Reshaping a Minibinder for a Pseudomonas DUF6957 Protein

The target was a DUF6957 domain-containing protein from an unclassified Pseudomonas, possibly just one domain of it. Its binding site combined the helix at the start of the chain with nearby strands, loops and the chain's far end.

Target sequence: MEELYAVTDLLYKGGSPMPSRDLTENEAIALAEGTKPHKPWCIVKNWIWVDLEVSLEAQEAIQKTGYSPVMMYAHYVINDSKGRFNRGDWVRSTPLLTFAEQCLFETRNTIYVLTGEGTRKNAKPSTLMKIF

Starting binder, 92 residues: NNLSKEEKFMLLLNFYQKVFKKVLNLKDKEEEAEGIDEELAEEIKEEMEEIAEEAKEEYEDKVEDLFEEEEDKREAKDFGIHLYEQLLDVIN

The binder met this site with its first and third helices. All structures and changes in binding described here were computed, and none was measured. Each design was made from, and compared with, the parent sequence, meaning the best one up to that point. Replacements were always in the binder, and the residues they touched were the target's.

The first design changed leucine 24 to arginine and histidine 82 to threonine. Leu24 had rested on the target's His75, while His82 had packed on Tyr5 and hydrogen-bonded to Thr8 and Asp9. Computed binding went down sharply. No reliable pose emerged, so neither replacement could be singled out.

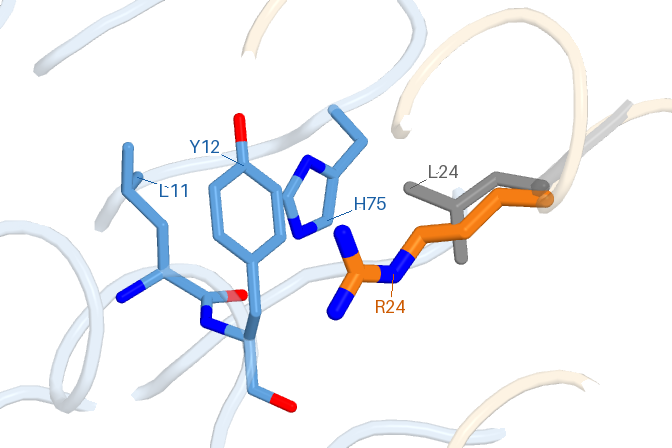
Leucine 24 to arginine, overlaid on the earlier pose, with the old side chain gray, the new one orange, and target residues Leu11, Tyr12 and His75 blue. Each close-up shows one of several predicted models, with close polar atoms joined by dashes; the text counts only contacts that most of the models share.

Changing glutamine 86 to glutamate altered a residue that hydrogen-bonded to the target's Asp9 and lay against Tyr12. Predicted binding was weaker, and the pose uncertain. A negative charge beside Asp9 was probably repelled.

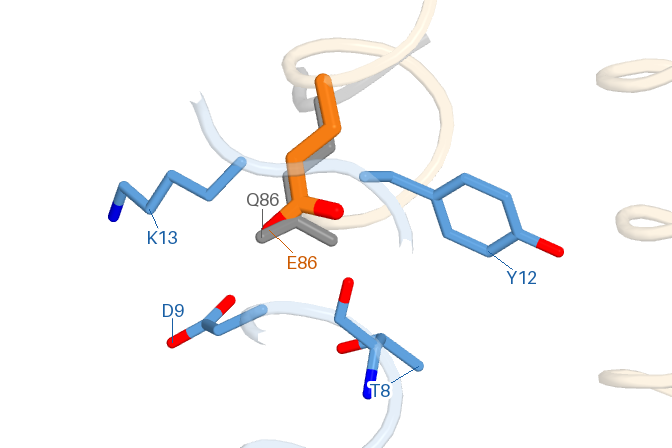
Glutamine 86 to glutamate, with target Thr8, Asp9, Tyr12 and Lys13.

Next came phenylalanine 79 to isoleucine. Phe79 had packed on the target's Met1, Leu4, Tyr5 and Thr8, and its backbone had hydrogen-bonded to Tyr5. The design came out far behind in the prediction, without a dependable pose. A shorter, branched side chain presumably could not cover the same surface.

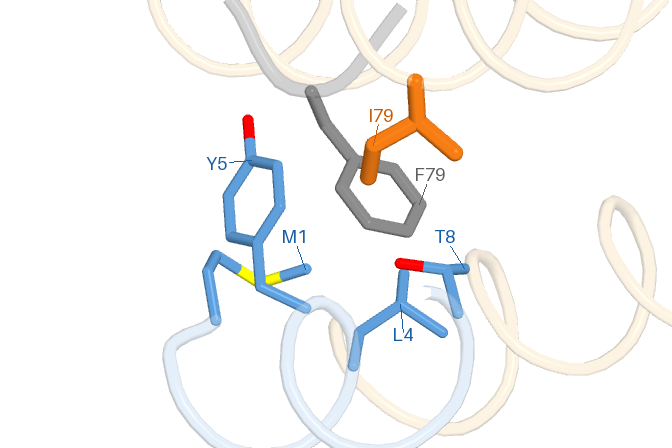
Phenylalanine 79 to isoleucine, with target Met1, Leu4, Tyr5 and Thr8.

Leucine 13 to tryptophan was paired with glutamine 17 to glutamate. Leu13 had grazed the target's Leu4, Val7 and Thr8, and Gln17 had brushed Leu11, Tyr12, Ile131 and Phe132. The pair was predicted to impair binding greatly. With no trustworthy pose, either the added bulk or the charge could have been responsible.

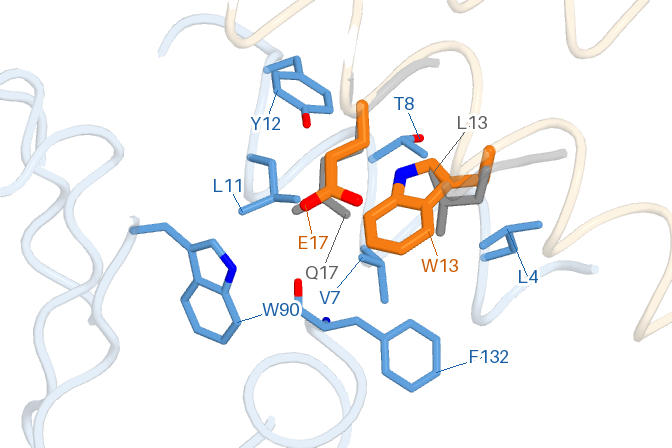
Leucine 13 to tryptophan and glutamine 17 to glutamate, with target Leu4, Thr8, Tyr12 and Phe132.

Another design changed phenylalanine 20 to isoleucine, where the ring had lain against the target's Tyr12. Computed binding went down steeply, and the binder could not be placed with confidence. Contact between the two aromatic rings may have been important.

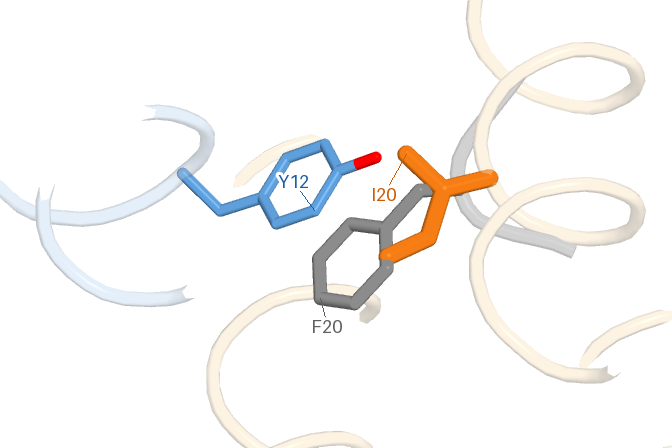
Phenylalanine 20 to isoleucine, with target Tyr12.

Phenylalanine 79 to tryptophan enlarged the ring that covered the target's Met1, Leu4, Tyr5 and Thr8. Predicted binding was weaker, again with no settled pose. Aromatic character alone seemed insufficient, perhaps because the larger ring fitted poorly.

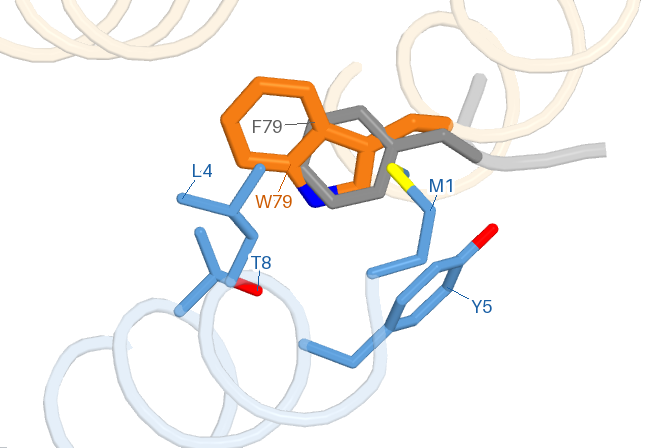
Phenylalanine 79 to tryptophan, with target Met1, Leu4, Tyr5 and Thr8.

Glutamine 17 to arginine replaced the residue that only skimmed the target's Leu11, Tyr12, Ile131 and Phe132. Computed binding went up greatly, and this became the parent sequence. Arg17 packed on Leu11, Tyr12 and Trp90 and hydrogen-bonded to Tyr73 and the backbone of Phe132. Its long stem and flat, hydrogen-donating tip apparently suited both the nonpolar and polar parts of this region.

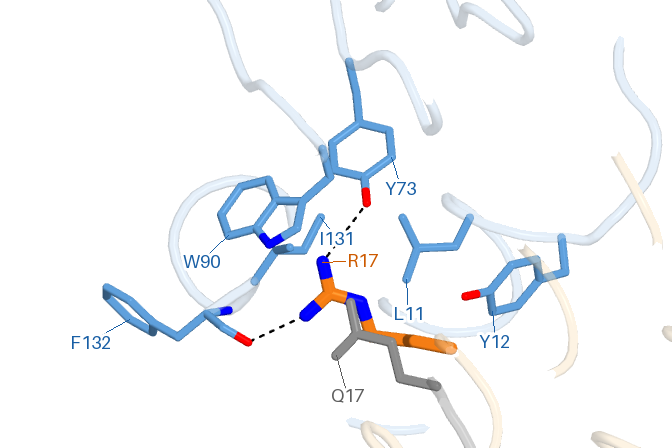
Glutamine 17 to arginine, with target Leu11, Tyr12, Tyr73, Trp90 and Phe132.

Leucine 24 to asparagine was then combined with aspartate 28 to glutamine. Leu24 had packed on the target's His75, and Asp28 had formed a salt bridge with Lys45 and a hydrogen bond with Asn46. Predicted binding was much weaker. Asn24 scarcely reached His75 and Tyr76, while Gln28 packed on Lys45 and Tyr76 and made only a hydrogen bond in place of the salt bridge. Lost nonpolar contact and lost charge pairing may both have counted.

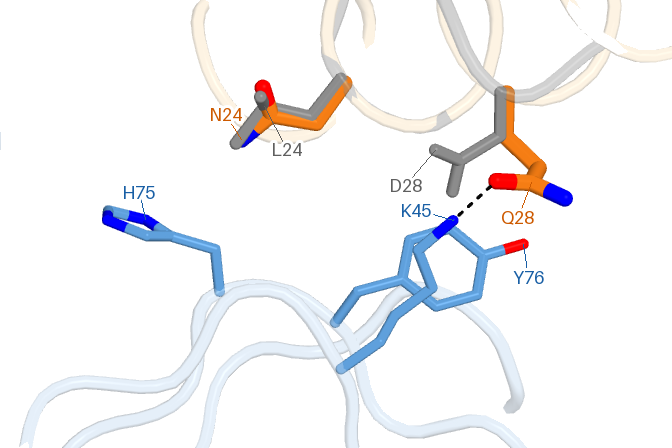
Leucine 24 to asparagine and aspartate 28 to glutamine, with the old binder overlaid on the new pose, near target Lys45, His75 and Tyr76.

The following design changed leucine 24 to phenylalanine and histidine 82 to tyrosine, at the residues touching the target's His75 and its Tyr5, Thr8 and Asp9, respectively. It came out ahead in the prediction, and both replacements were carried forward. Phe24 reached Tyr12 and Asn46 as well as His75. Tyr82 packed on Tyr5, Thr8 and Asp9 and kept a hydrogen bond to Asp9. The larger side chains likely covered more surface, though their contributions could not be separated.

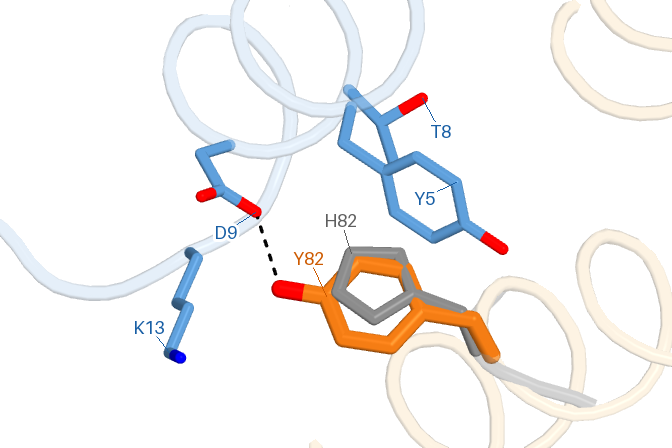
Histidine 82 to tyrosine, with target Tyr5, Thr8, Asp9 and Lys13.

Glutamine 86 to leucine changed a residue that by now had only faint contact with the target's Tyr12 and Lys13. This was predicted to improve binding, and it joined the parent sequence. Leu86 packed on both residues, probably meeting the tyrosine ring and the lysine's hydrocarbon stem without bringing a charge near Asp9.

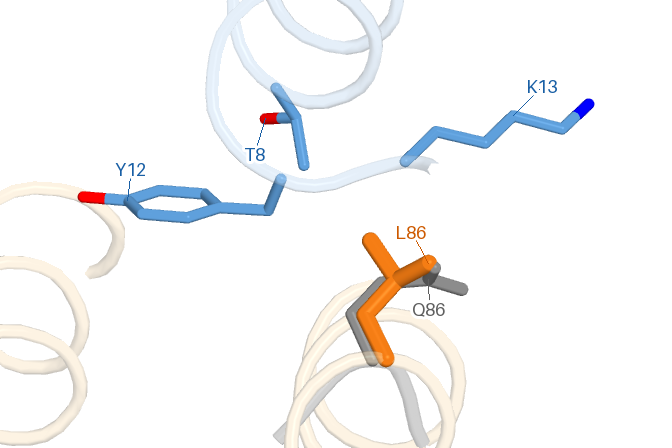
Glutamine 86 to leucine, with target Thr8, Tyr12 and Lys13.

Aspartate 78 to valine accompanied phenylalanine 79 to valine. Asp78 had hardly touched the target's Tyr5, whereas Phe79 had packed on Leu4, Tyr5 and Thr8. Computed binding went down sharply, and no credible pose was found. The earlier isoleucine result made loss of the ring the likelier cause.

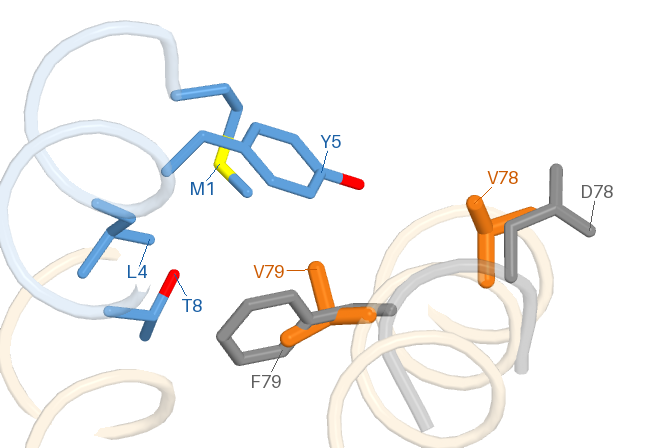
Aspartate 78 to valine and phenylalanine 79 to valine, with target Met1, Leu4, Tyr5 and Thr8.

Arginine 17 to glutamine restored the original residue where arginine had engaged the target's Leu11, Tyr12, Tyr73, Trp90 and Phe132. Predicted binding was far weaker. Gln17 made only glancing contacts and neither hydrogen bond, suggesting that arginine still mattered after the intervening replacements.

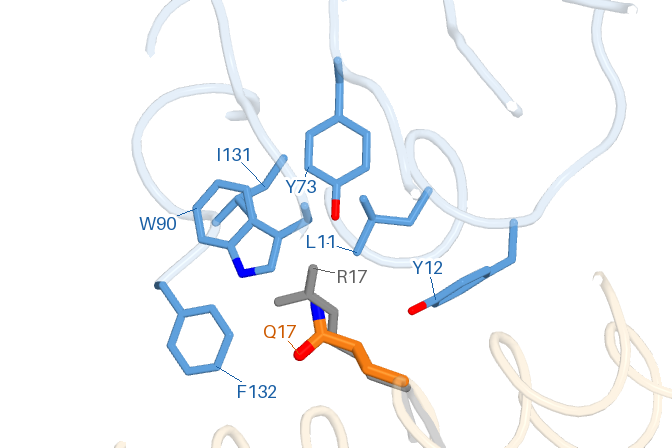
Arginine 17 to glutamine, with target Leu11, Tyr12, Tyr73, Trp90 and Phe132.

Asparagine 14 to serine was tried with arginine 17 to histidine. Asn14 had just brushed the target's Phe132, whose backbone accepted a hydrogen bond from Arg17. The design came out behind in the prediction. Ser14 remained marginal. His17 packed on and hydrogen-bonded to Tyr12 and Phe132 but missed Leu11, Tyr73 and Trp90, so it may have been only a partial substitute.

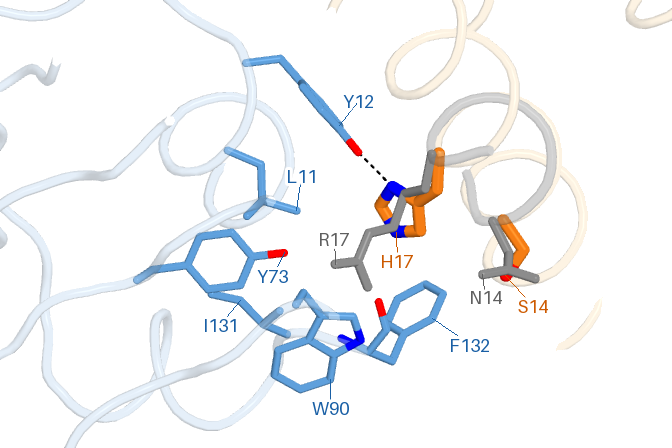
Asparagine 14 to serine and arginine 17 to histidine, with target Tyr12, Tyr73, Trp90 and Phe132.

Leucine 13 to tryptophan returned, this time with arginine 17 to isoleucine. Leu13 had packed on the target's Leu4, and Arg17 had linked Tyr73 with Phe132. Together they were predicted to impair binding severely. Trp13 added contact with Val7 and a hydrogen bond to Thr8, but Ile17 touched only Tyr12. The gains at position 13 probably could not offset the loss of arginine's interactions.

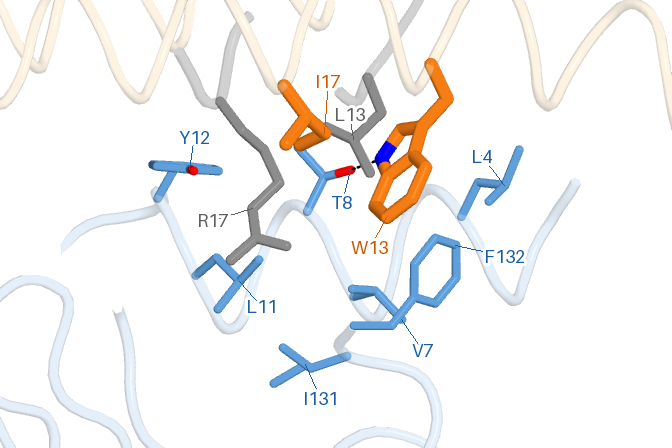
Leucine 13 to tryptophan and arginine 17 to isoleucine, with target Leu4, Val7, Thr8, Tyr12 and Phe132.

A further design changed methionine 10 to tyrosine and phenylalanine 79 to proline. Met10 had rested on the target's Phe132, and Phe79 on Leu4, Tyr5 and Thr8. Computed binding went down. Tyr10 reached Leu4 and Lys130 in addition to Phe132, while Pro79 touched only Met1 and Tyr5. Proline, which is small and tends to disrupt helices, was the more plausible cause.

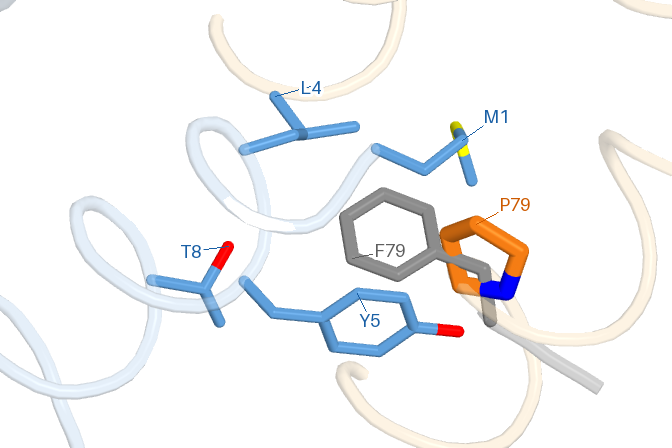
Phenylalanine 79 to proline, with target Met1, Leu4, Tyr5 and Thr8.

Leucine 13 to isoleucine and arginine 17 to lysine altered the contact with the target's Leu4 and the network around Tyr12, Tyr73 and Trp90. This design came out far behind in the prediction. Ile13 packed on Leu4 and Phe132, but Lys17 retained only the hydrogen bond to the Phe132 backbone. Positive charge alone appeared unable to replace arginine's shape and multiple hydrogen-bond donors.

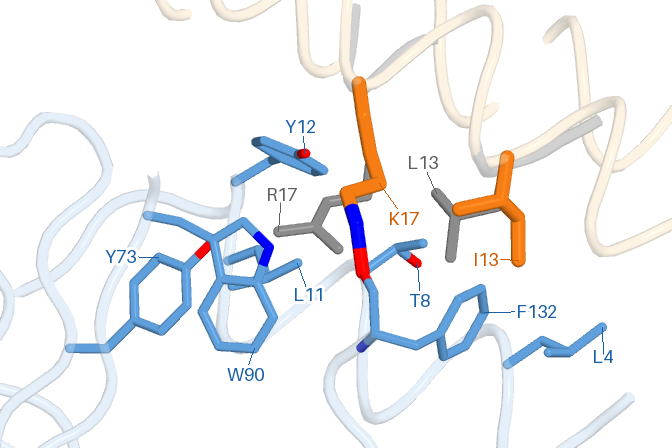
Leucine 13 to isoleucine and arginine 17 to lysine, with target Leu4, Tyr12, Tyr73, Trp90 and Phe132.

Phenylalanine 9 to methionine was joined with methionine 10 to glutamine. Phe9 had packed on the target's Met1 and Leu4, and Met10 on Phe132. Predicted binding was stronger, and both entered the parent sequence. The new side chains touched the same partners as the old, so the contacts did not explain the gain.

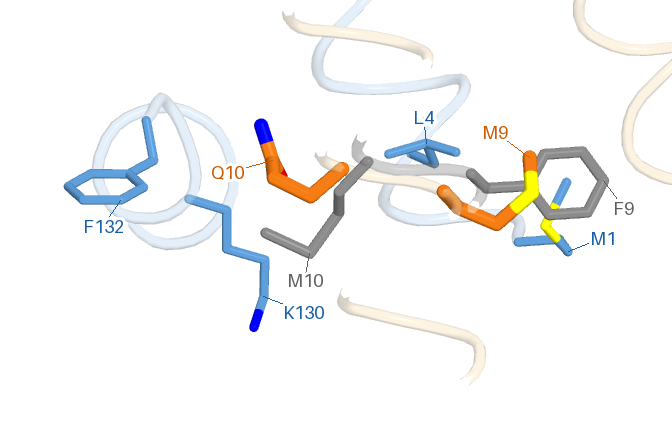
Phenylalanine 9 to methionine and methionine 10 to glutamine, with target Met1, Leu4, Lys130 and Phe132.

Phenylalanine 20 to leucine and phenylalanine 79 to valine replaced the rings lying on the target's Tyr12 and on its Met1, Leu4, Tyr5 and Thr8. Computed binding went down steeply, leaving no reliable pose. This agreed with the earlier losses when either ring was removed alone.

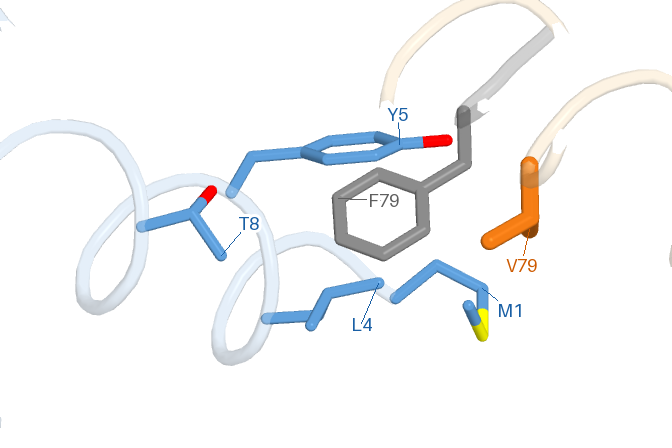
Phenylalanine 79 to valine, with target Met1, Leu4, Tyr5 and Thr8.

The best design overall therefore carried Met9, Gln10, Arg17, Phe24, Tyr82 and Leu86. Its predicted binding was far stronger than that of the starting binder, and its interface was modelled with confidence.

Final sequence: NNLSKEEKMQLLLNFYRKVFKKVFNLKDKEEEAEGIDEELAEEIKEEMEEIAEEAKEEYEDKVEDLFEEEEDKREAKDFGIYLYELLLDVIN

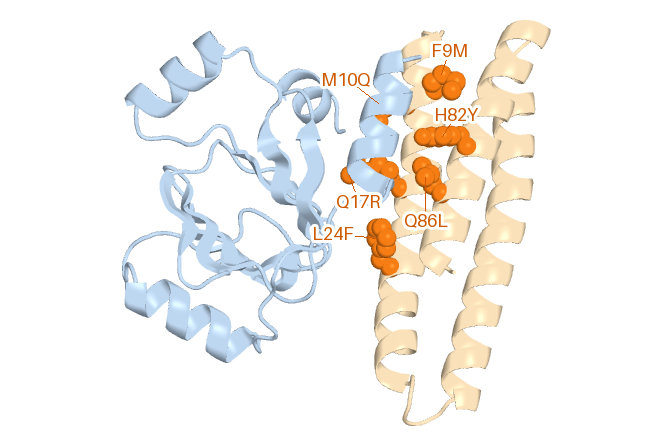
The final complex, with the target pale blue, the binder pale orange, and side chains that differ from the start as orange spheres.

The predictions favored three anchors on the binder: arginine at 17, reaching the target's Tyr73, Trp90 and Phe132; phenylalanine at 20, against Tyr12; and phenylalanine at 79, across the target's first helix. Leucine at 86 added nonpolar contact with Lys13. Aromatic residues at 24 and 82 were favored as a pair, as were methionine at 9 and glutamine at 10. Aspartate at 28 kept a salt bridge to the target's Lys45, although it was never tested alone. The predictions argued against a negative charge at 86, small or polar substitutes for the contact at 24, isoleucine or leucine at 20, and every alternative tried for Arg17 or Phe79, bearing in mind that many of these were tested only in pairs.